# Editing a minibinder against the flagellar protein FliS

The target was FliS from the Bacteroidota/Chlorobiota group, or possibly one domain of it: MSTLHYMRQYQEQAVLSASPAQLILKLYDLGIAACKRGDRAKVRAVLVELISALNFEAGGELAERLYALYEFCLRESAIGDLSVVQRILEGLREAWYEGVVMARAA

The starting design was a minibinder of 83 residues: SPSFEKFQIALIKFLLDILREARKKGKPKPALLELFKLLFSFVAYFLKQAKSSSDSKDSKDLAEEIKKLLQEVEKEFKKVLKQ

Structure prediction before any mutation:
Amino acid sequence: MSTLHYMRQYQEQAVLSASPAQLILKLYDLGIAACKRGDRAKVRAVLVELISALNFEAGGELAERLYALYEFCLRESAIGDLSVVQRILEGLREAWYEGVVMARAA
Amino acid sequence: SPSFEKFQIALIKFLLDILREARKKGKPKPALLELFKLLFSFVAYFLKQAKSSSDSKDSKDLAEEIKKLLQEVEKEFKKVLKQ
């Protein structure tokens, strides 16, 4: 059973019980945790799922720039510095939290 | 959908944190320079969006904050290049 198959199954379950924004935040959390423990395979699987979740029709230039940033993280996750990948995922998570969770609370 | 302006501000602040860390470590590695280029492409996109957004006081206040943050990013980046 591939990591991509497991991640798709997890994503499908979360769609039944959580909002799309919460799905993205959970993917960031999974990627951050994987970075902290040095699990390059899991980091790559999370990044592939984040790329597959991009909506270029709705997101336009933002989606393209996120794609480029995720691709950079994929290259770094192979043999590079996972602390850099971790920092990027943490920054993106904070941005999504601020833009989705805090905006709704107001 | 997420609040676009708050997403922009959070991402720009993240870029500032990276630039300040890079200054502490001396010359940035090639991968870090590539990351700066990618994040600066966000900055250029956000500046273009801020110029086209001008209709409300809240939108105008957020655009001014973004402009000031972008100026700080440029200042920090120039310092990194001088090291």

The site was a largely helical surface of FliS, covered by two binder helices. On the first, binder Phe7 and Ala10 rested on target Ala95, Phe14 lay against target Arg87, Ile88 and Gly91, and Glu21 paired with Arg87. On the second, binder Ala31, Glu34, Leu35 and Leu38 gathered around target Phe72, while binder Ser41, Phe42, Tyr45 and Lys48 met the stretch from target Glu61 to Leu66.

Every structure and outcome here was computed, with no affinity measurement behind it. Each round edited the working design, meaning the best binder so far, and was judged against it.

## Round 1: Phe14Trp/Leu35Phe

Phe14Trp/Leu35Phe was predicted to destabilize the complex severely. Binder Phe14 had touched target Arg87, Ile88 and Gly91, and binder Leu35 had touched target Phe72 and Ile88. The variant could not be placed reliably. Two larger side chains may have crowded the area around Ile88, but neither edit was tested alone.

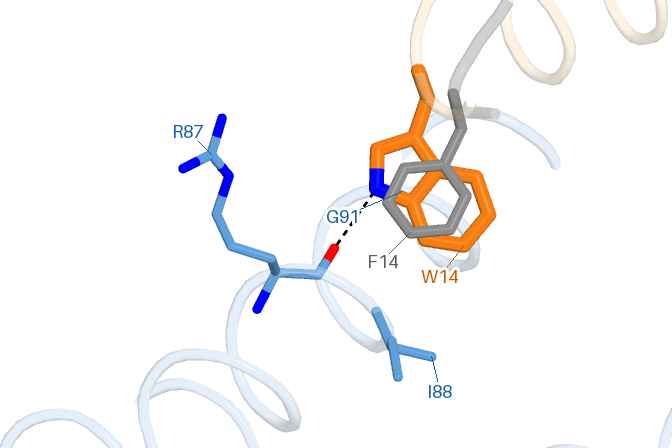
Phe14Trp is shown with target Arg87, Ile88 and Gly91, with the old side chain gray, the new one orange and target residues blue, as in all close-ups. Here and below, any dashes link polar atoms that lie close in one sampled model; the discussion ignores those that don't recur across predictions.

## Round 2: Lys13Pro

Lys13Pro came out behind in the prediction. Binder Lys13 had made no lasting contact with FliS, yet the binding mode became uncertain. Proline lacks the backbone amide hydrogen that a helix needs, so it probably disturbed the first helix.

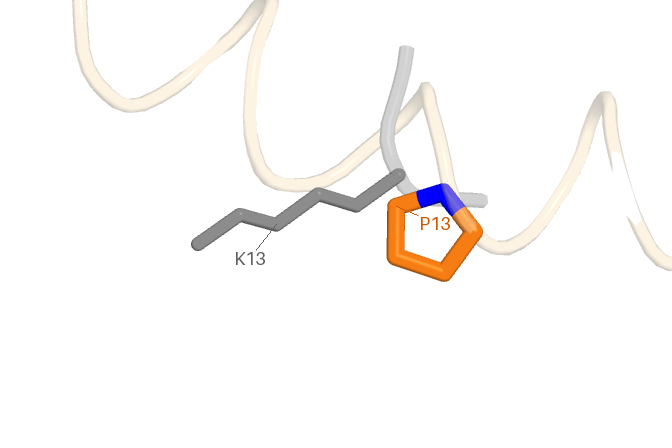
Lys13Pro is shown with no target residue near enough to draw.

## Round 3: Lys6Arg

Lys6Arg was predicted to be deleterious. Binder Lys6, on the first helix, had only grazed target Glu98, and the arginine variant had no dependable placement. The edit preserved the positive charge, and the contacts did not explain the loss.

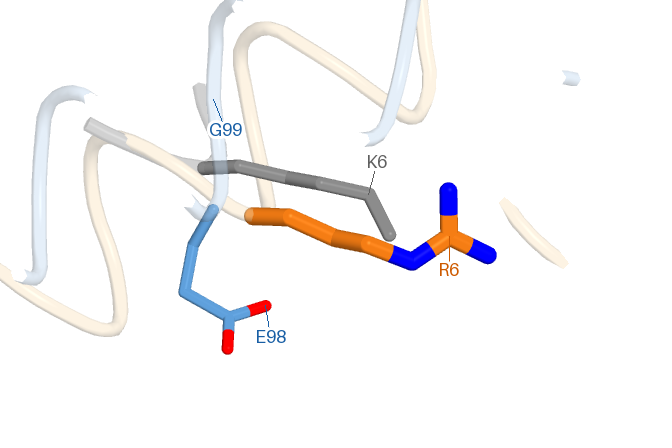
Lys6Arg is shown beside target Glu98 and Gly99.

## Round 4: Leu35Glu/Phe42Gln

The prediction put Leu35Glu/Phe42Gln far behind. On the second helix, Leu35 had covered target Phe72 and Ile88, and Phe42 had covered target Leu62, Arg65 and Leu66. No convincing complex emerged afterward. Polar groups are costly to bury against such mostly nonpolar surfaces, which could implicate either edit or both.

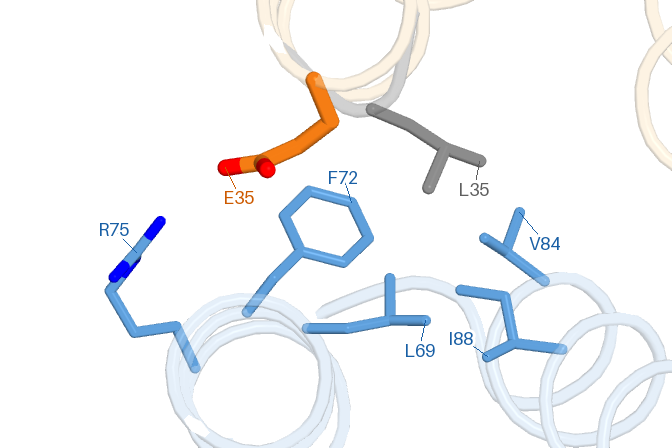
Leu35Glu is overlaid on the earlier pose, with target Leu69, Phe72, Arg75, Val84 and Ile88.

## Round 5: Leu11Asp

Leu11Asp was predicted to be strongly deleterious. Binder Leu11, on the first helix, had only brushed target Leu92, but aspartate left the binder without a clear position. The leucine may have been sheltered between the binder's core and the interface, where a charge would lose water without gaining a partner.

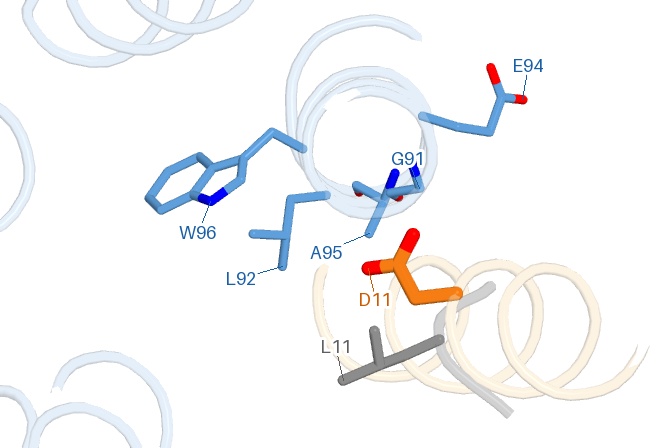
Leu11Asp is overlaid on the earlier pose, with target Gly91, Leu92, Glu94, Ala95 and Trp96.

## Round 6: Leu38Lys

A large destabilization was predicted for Leu38Lys. Binder Leu38 had sat against target Ala68 and Phe72, and the lysine variant found no well-defined fit. A methyl group and an aromatic ring suit leucine and probably offered too little compensation for burying a charge. The starting sequence remained the working design.

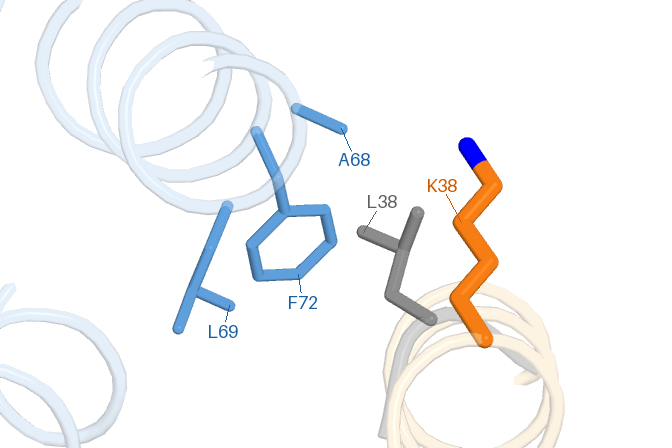
Leu38Lys is overlaid on the earlier pose, with target Ala68, Leu69 and Phe72.

## Round 7: Lys27Tyr

Lys27Tyr was predicted to stabilize the complex greatly. Lys27, in a binder loop, had held no steady contact. Tyrosine packed against target Phe72, Glu76, Asp81 and Val84 and formed a hydrogen bond with Glu76. Its ring and hydroxyl appeared well matched to this mix of nonpolar and acidic residues.

The binder also shifted. Its Phe14 traded target Arg87 and Ile88 for Glu94, its Ile18 reached target Ile88, and its Leu38 left target Phe72, so the gain may have extended beyond the loop. Lys27Tyr entered the working design.

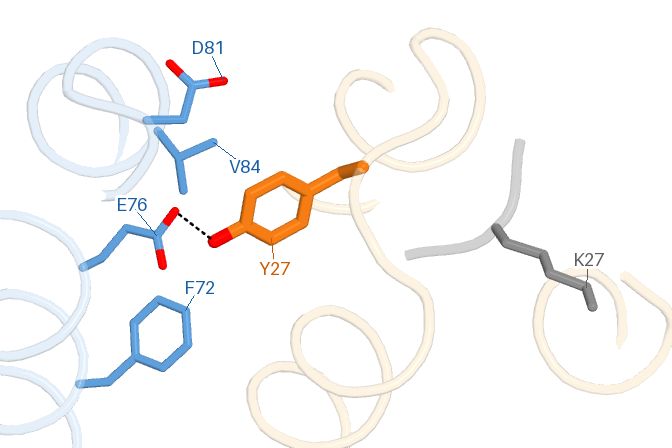
Lys27Tyr is shown with target Phe72, Glu76, Asp81 and Val84, with the old binder overlaid on the new pose.

## Round 8: Glu21Tyr

Glu21Tyr came out far behind in the prediction. Binder Glu21, on the first helix, had formed a salt bridge with target Arg87, and the variant could not be positioned with confidence. Tyrosine can stack against arginine, but this spot seemed to need the negative charge.

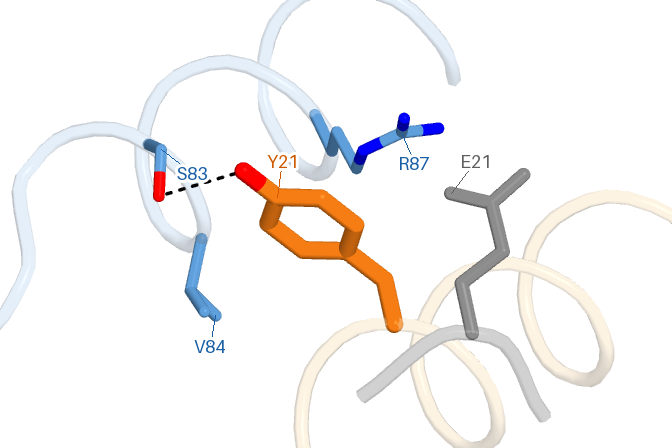
Glu21Tyr is shown with target Ser83, Val84 and Arg87.

## Round 9: Gln8Leu

Gln8Leu was predicted to destabilize the complex. Neither side chain at this first-helix position kept contact with FliS, but the binder moved. Its Phe14 gained target Ile88, its Asp17 met target Arg87, and its Glu21 hydrogen-bonded to target Ser83. Meanwhile, binder Phe4 and Phe7 lost target Leu62, and Phe7 also lost target Trp96. That aromatic packing may have been worth more than the new contacts.

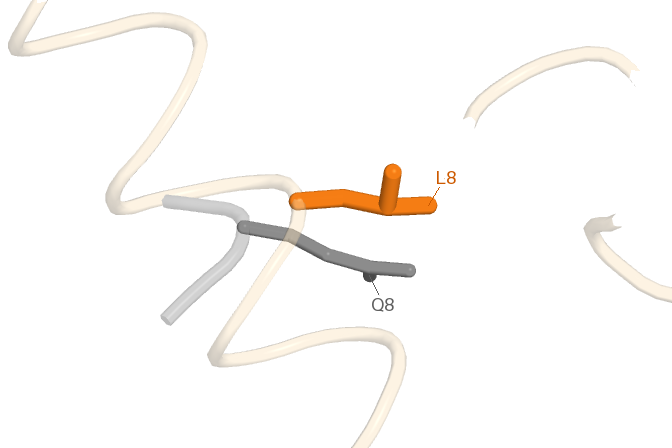
Gln8Leu is shown with the old binder overlaid on the new pose and no target residue near enough to draw.

## Round 10: Phe42Met

For Phe42Met, the predicted effect was strongly deleterious. Binder Phe42 had nestled among target Leu62, Arg65, Leu66 and Leu69, and methionine gave no trustworthy arrangement. Since methionine is also nonpolar, the result suggested that this patch needed the breadth and rigidity of the ring.

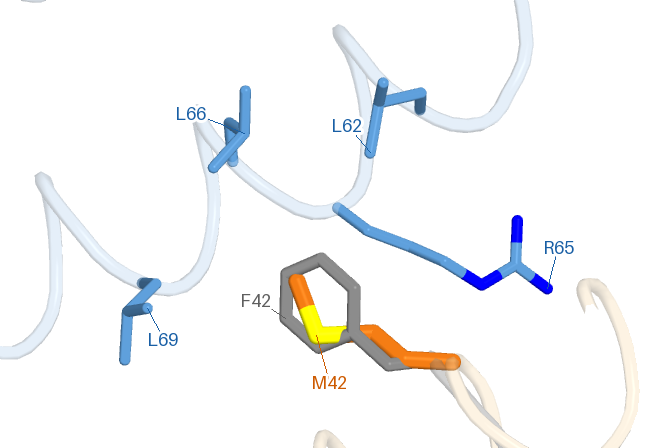
Phe42Met is shown among target Leu62, Arg65, Leu66 and Leu69.

## Round 11: Tyr45Leu

Tyr45Leu was predicted to be beneficial. On the second helix, leucine touched target Glu61, Leu62 and Arg65 just as tyrosine had, so the contacts did not explain the gain. Leucine favors helices more than tyrosine does and may have steadied this segment. The working design now carried Lys27Tyr/Tyr45Leu.

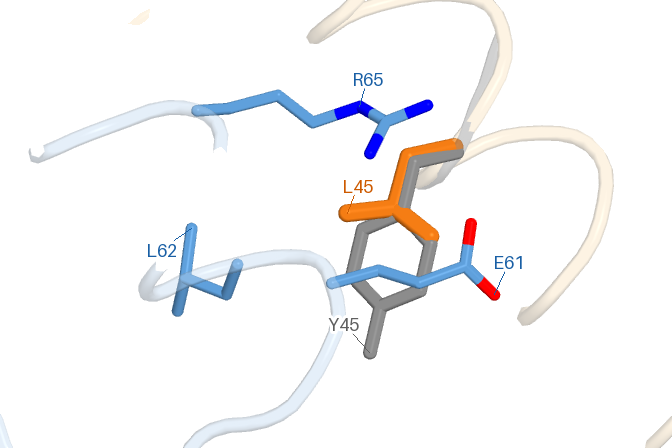
Tyr45Leu is shown with target Glu61, Leu62 and Arg65.

## Round 12: Leu11Glu/Lys48Met

Leu11Glu/Lys48Met fell far behind in the prediction. Binder Leu11 had lightly touched target Leu92 and Ala95, and binder Lys48 had formed a salt bridge with target Glu61. The variant's placement was unresolved. Given Leu11Asp, the acid at position 11 was a plausible cause, although removing the lysine's charge could have contributed.

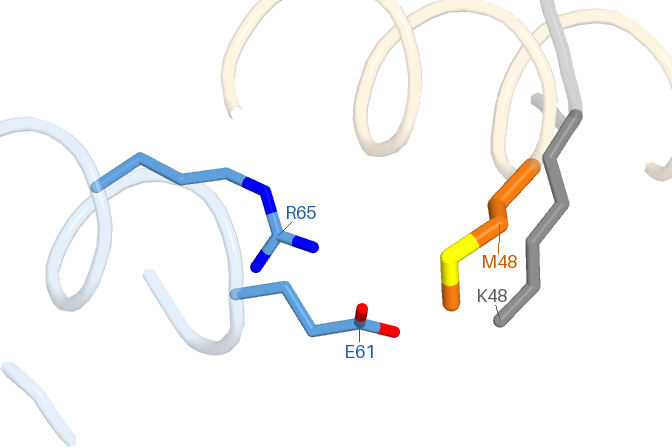
Lys48Met is overlaid on the earlier pose, with target Glu61 and Arg65.

## Round 13: Ile18Leu/Glu34Pro

Ile18Leu/Glu34Pro was predicted to destabilize the complex sharply. Binder Ile18 had leaned on target Arg87 and Ile88, while binder Glu34 had touched target Phe72 and paired with target Arg75. No reliable binding mode remained. Proline could not make that salt bridge and may have bent the second helix, but its effect could not be separated from that of Ile18Leu.

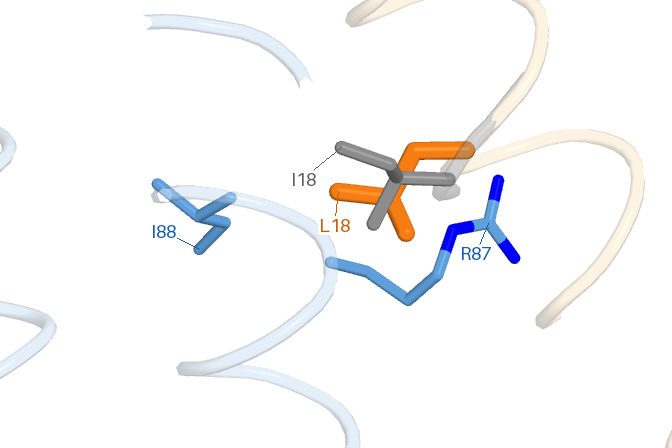
Ile18Leu is shown beside target Arg87 and Ile88.

## Round 14: Ser41Val

The prediction marked Ser41Val as highly deleterious. Binder Ser41 had lain against target Arg65 and shared a backbone hydrogen bond with it. With valine, the complex was poorly defined. A branched side chain may have obstructed that close approach or sat badly in the helix.

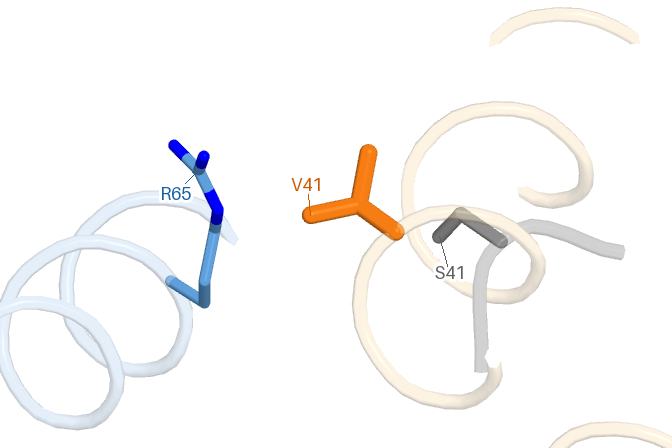
Ser41Val is shown beside target Arg65.

## Round 15: Leu38Glu

Leu38Glu came out far behind in the prediction. Binder Leu38 had packed against target Ala68 and Leu69, whereas glutamate formed a salt bridge with target Arg65. Binder Leu35 gained target Ile88, but Arg65 lost its hydrogen bond to binder Ser41 and its packing with binder Leu45. Together with Leu38Lys, this suggested that neither charge could replace nonpolar packing here, even with a new salt bridge.

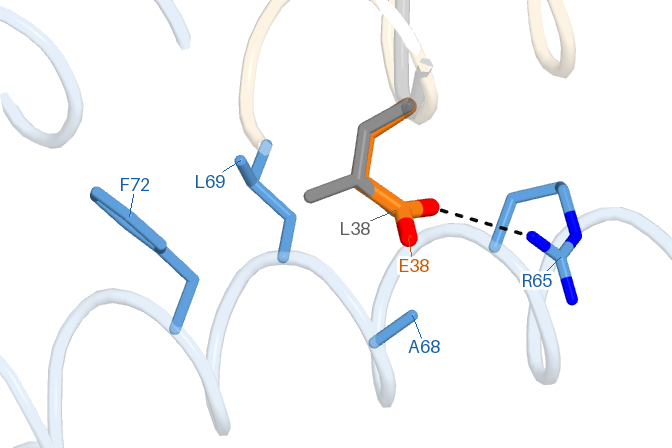
Leu38Glu is shown with target Arg65, Ala68, Leu69 and Phe72.

## Round 16: Leu11Lys

Leu11Lys was predicted to destabilize the complex greatly. Binder Leu11 had only skimmed target Leu92 and Ala95, yet lysine left no credible placement. Both positive and negative side chains had now fared badly here, pointing to a need for nonpolar character that the light contacts understated.

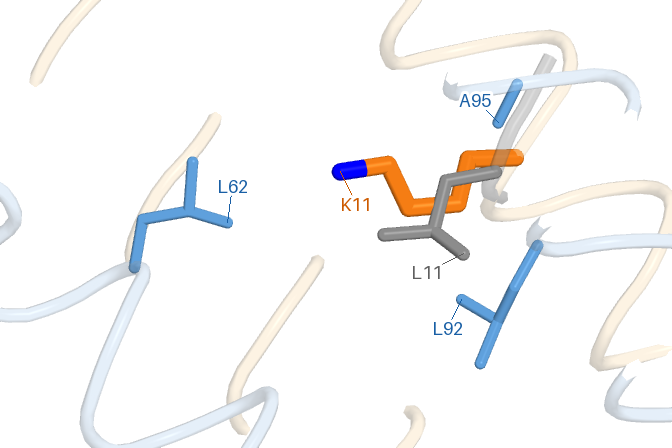
Leu11Lys is shown with target Leu62, Leu92 and Ala95.

## Round 17: Tyr27His

A deleterious effect was predicted for Tyr27His. Histidine in the binder loop kept the hydrogen bond to target Glu76 and the contact with target Val84, but lost tyrosine's packing against target Phe72 and Glu76. Binder Leu35 and Leu38 gained target Ile88 and Phe72, respectively. Tyrosine's larger ring therefore seemed to matter beyond its hydrogen bond, and it stayed in the working design.

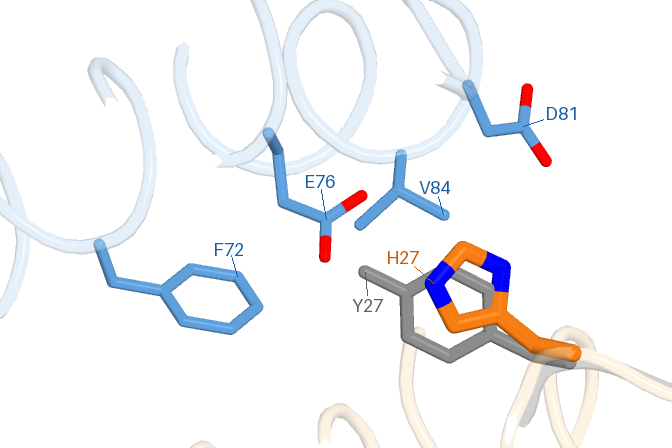
Tyr27His is shown with target Phe72, Glu76, Asp81 and Val84.

## Round 18: Leu35Met/Phe42Leu

The prediction left Leu35Met/Phe42Leu far behind. Binder Leu35 had touched target Phe72, and binder Phe42 had spanned target Leu62, Arg65, Leu66 and Leu69. Although both replacements were nonpolar, the variant had no clear fit. This echoed the loss of the ring in Phe42Met, though Leu35Met may have shared responsibility.

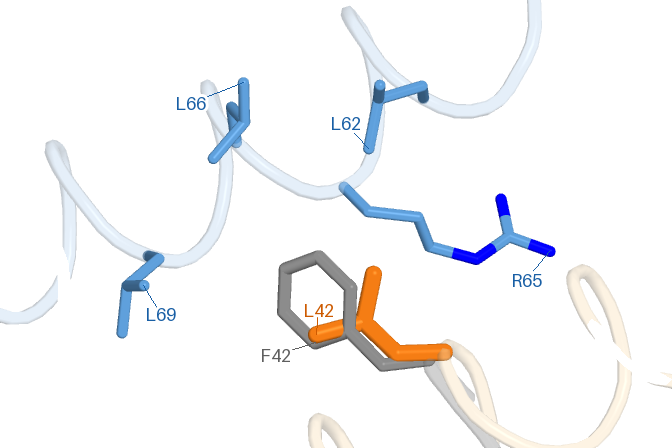
Phe42Leu is shown among target Leu62, Arg65, Leu66 and Leu69.

## Round 19: Lys6Arg/Ala31Lys

Lys6Arg/Ala31Lys came out ahead in the prediction. Binder Arg6 packed against target Met102, where lysine had only grazed target Glu98. Binder Lys31 kept alanine's contact with target Phe72 and added packing and a salt bridge with target Glu76. Binder Ala10 also gained target Glu98, and binder Leu11 and Phe14 settled against target Ala95.

Lysine's long stem and charged tip plausibly suited the neighboring ring and acid. Lys6Arg alone had been unfavorable, but on an earlier design, and Ala31Lys was never tested alone, so neither could take sole credit. Both were kept.

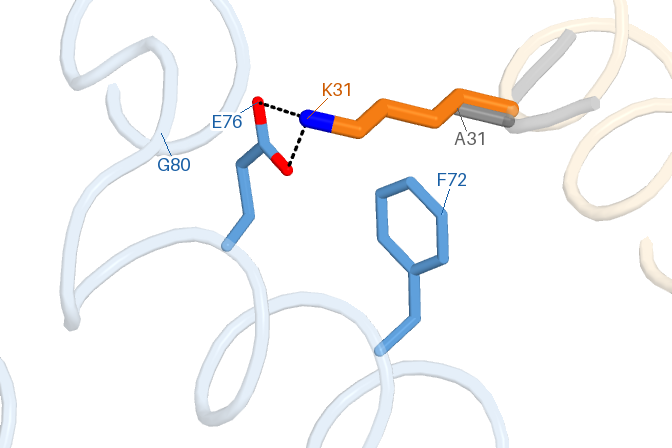
Ala31Lys is shown with target Phe72, Glu76 and Gly80.

## The final design: Lys6Arg/Lys27Tyr/Ala31Lys/Tyr45Leu

The best design overall came out far ahead of the start in the prediction, with a confidently modelled interface.

Its sequence was: SPSFERFQIALIKFLLDILREARKKGYPKPKLLELFKLLFSFVALFLKQAKSSSDSKDSKDLAEEIKKLLQEVEKEFKKVLKQ

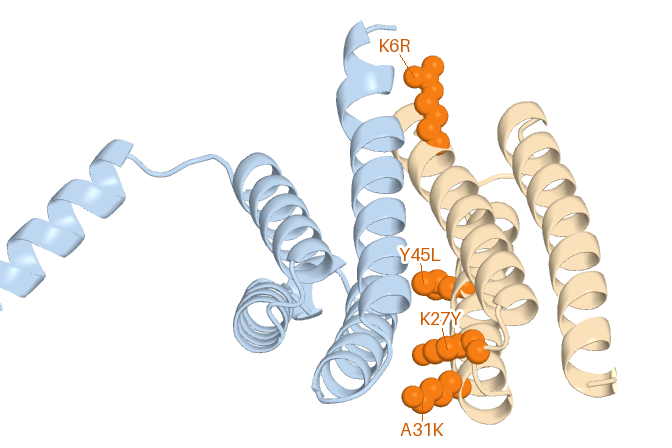
The whole final complex is shown with the target pale blue, the binder pale orange and the side chains that differ from the start as orange spheres.

## What FliS wanted from a binder

The predictions favored a nonpolar center. Binder position 42 did best with phenylalanine against target Leu62, Arg65, Leu66 and Leu69, and binder positions 11 and 38 with leucine. Leucine also beat tyrosine at 45. Binder Phe7, Phe14, Ile18 and Leu35 extended this surface, although none was edited alone.

Around that center, the predictions favored side chains matched to polar partners. The largest gain came from tyrosine at binder position 27, which combined packing against target Phe72 and Val84 with a hydrogen bond to target Glu76. Glutamate was preferred at binder position 21, opposite target Arg87, and the small serine at 41, beside target Arg65. Binder Arg6 and Lys31 helped as a pair, while binder Glu34 and Lys48 retained salt bridges to target Arg75 and Glu61.

The predictions argued against charges at binder positions 11 and 38, loss of the ring at 42, proline within the helices, and enlarging 14 and 35 together. Overall, they favored adding contacts at the edge of the site while keeping the central nonpolar packing intact.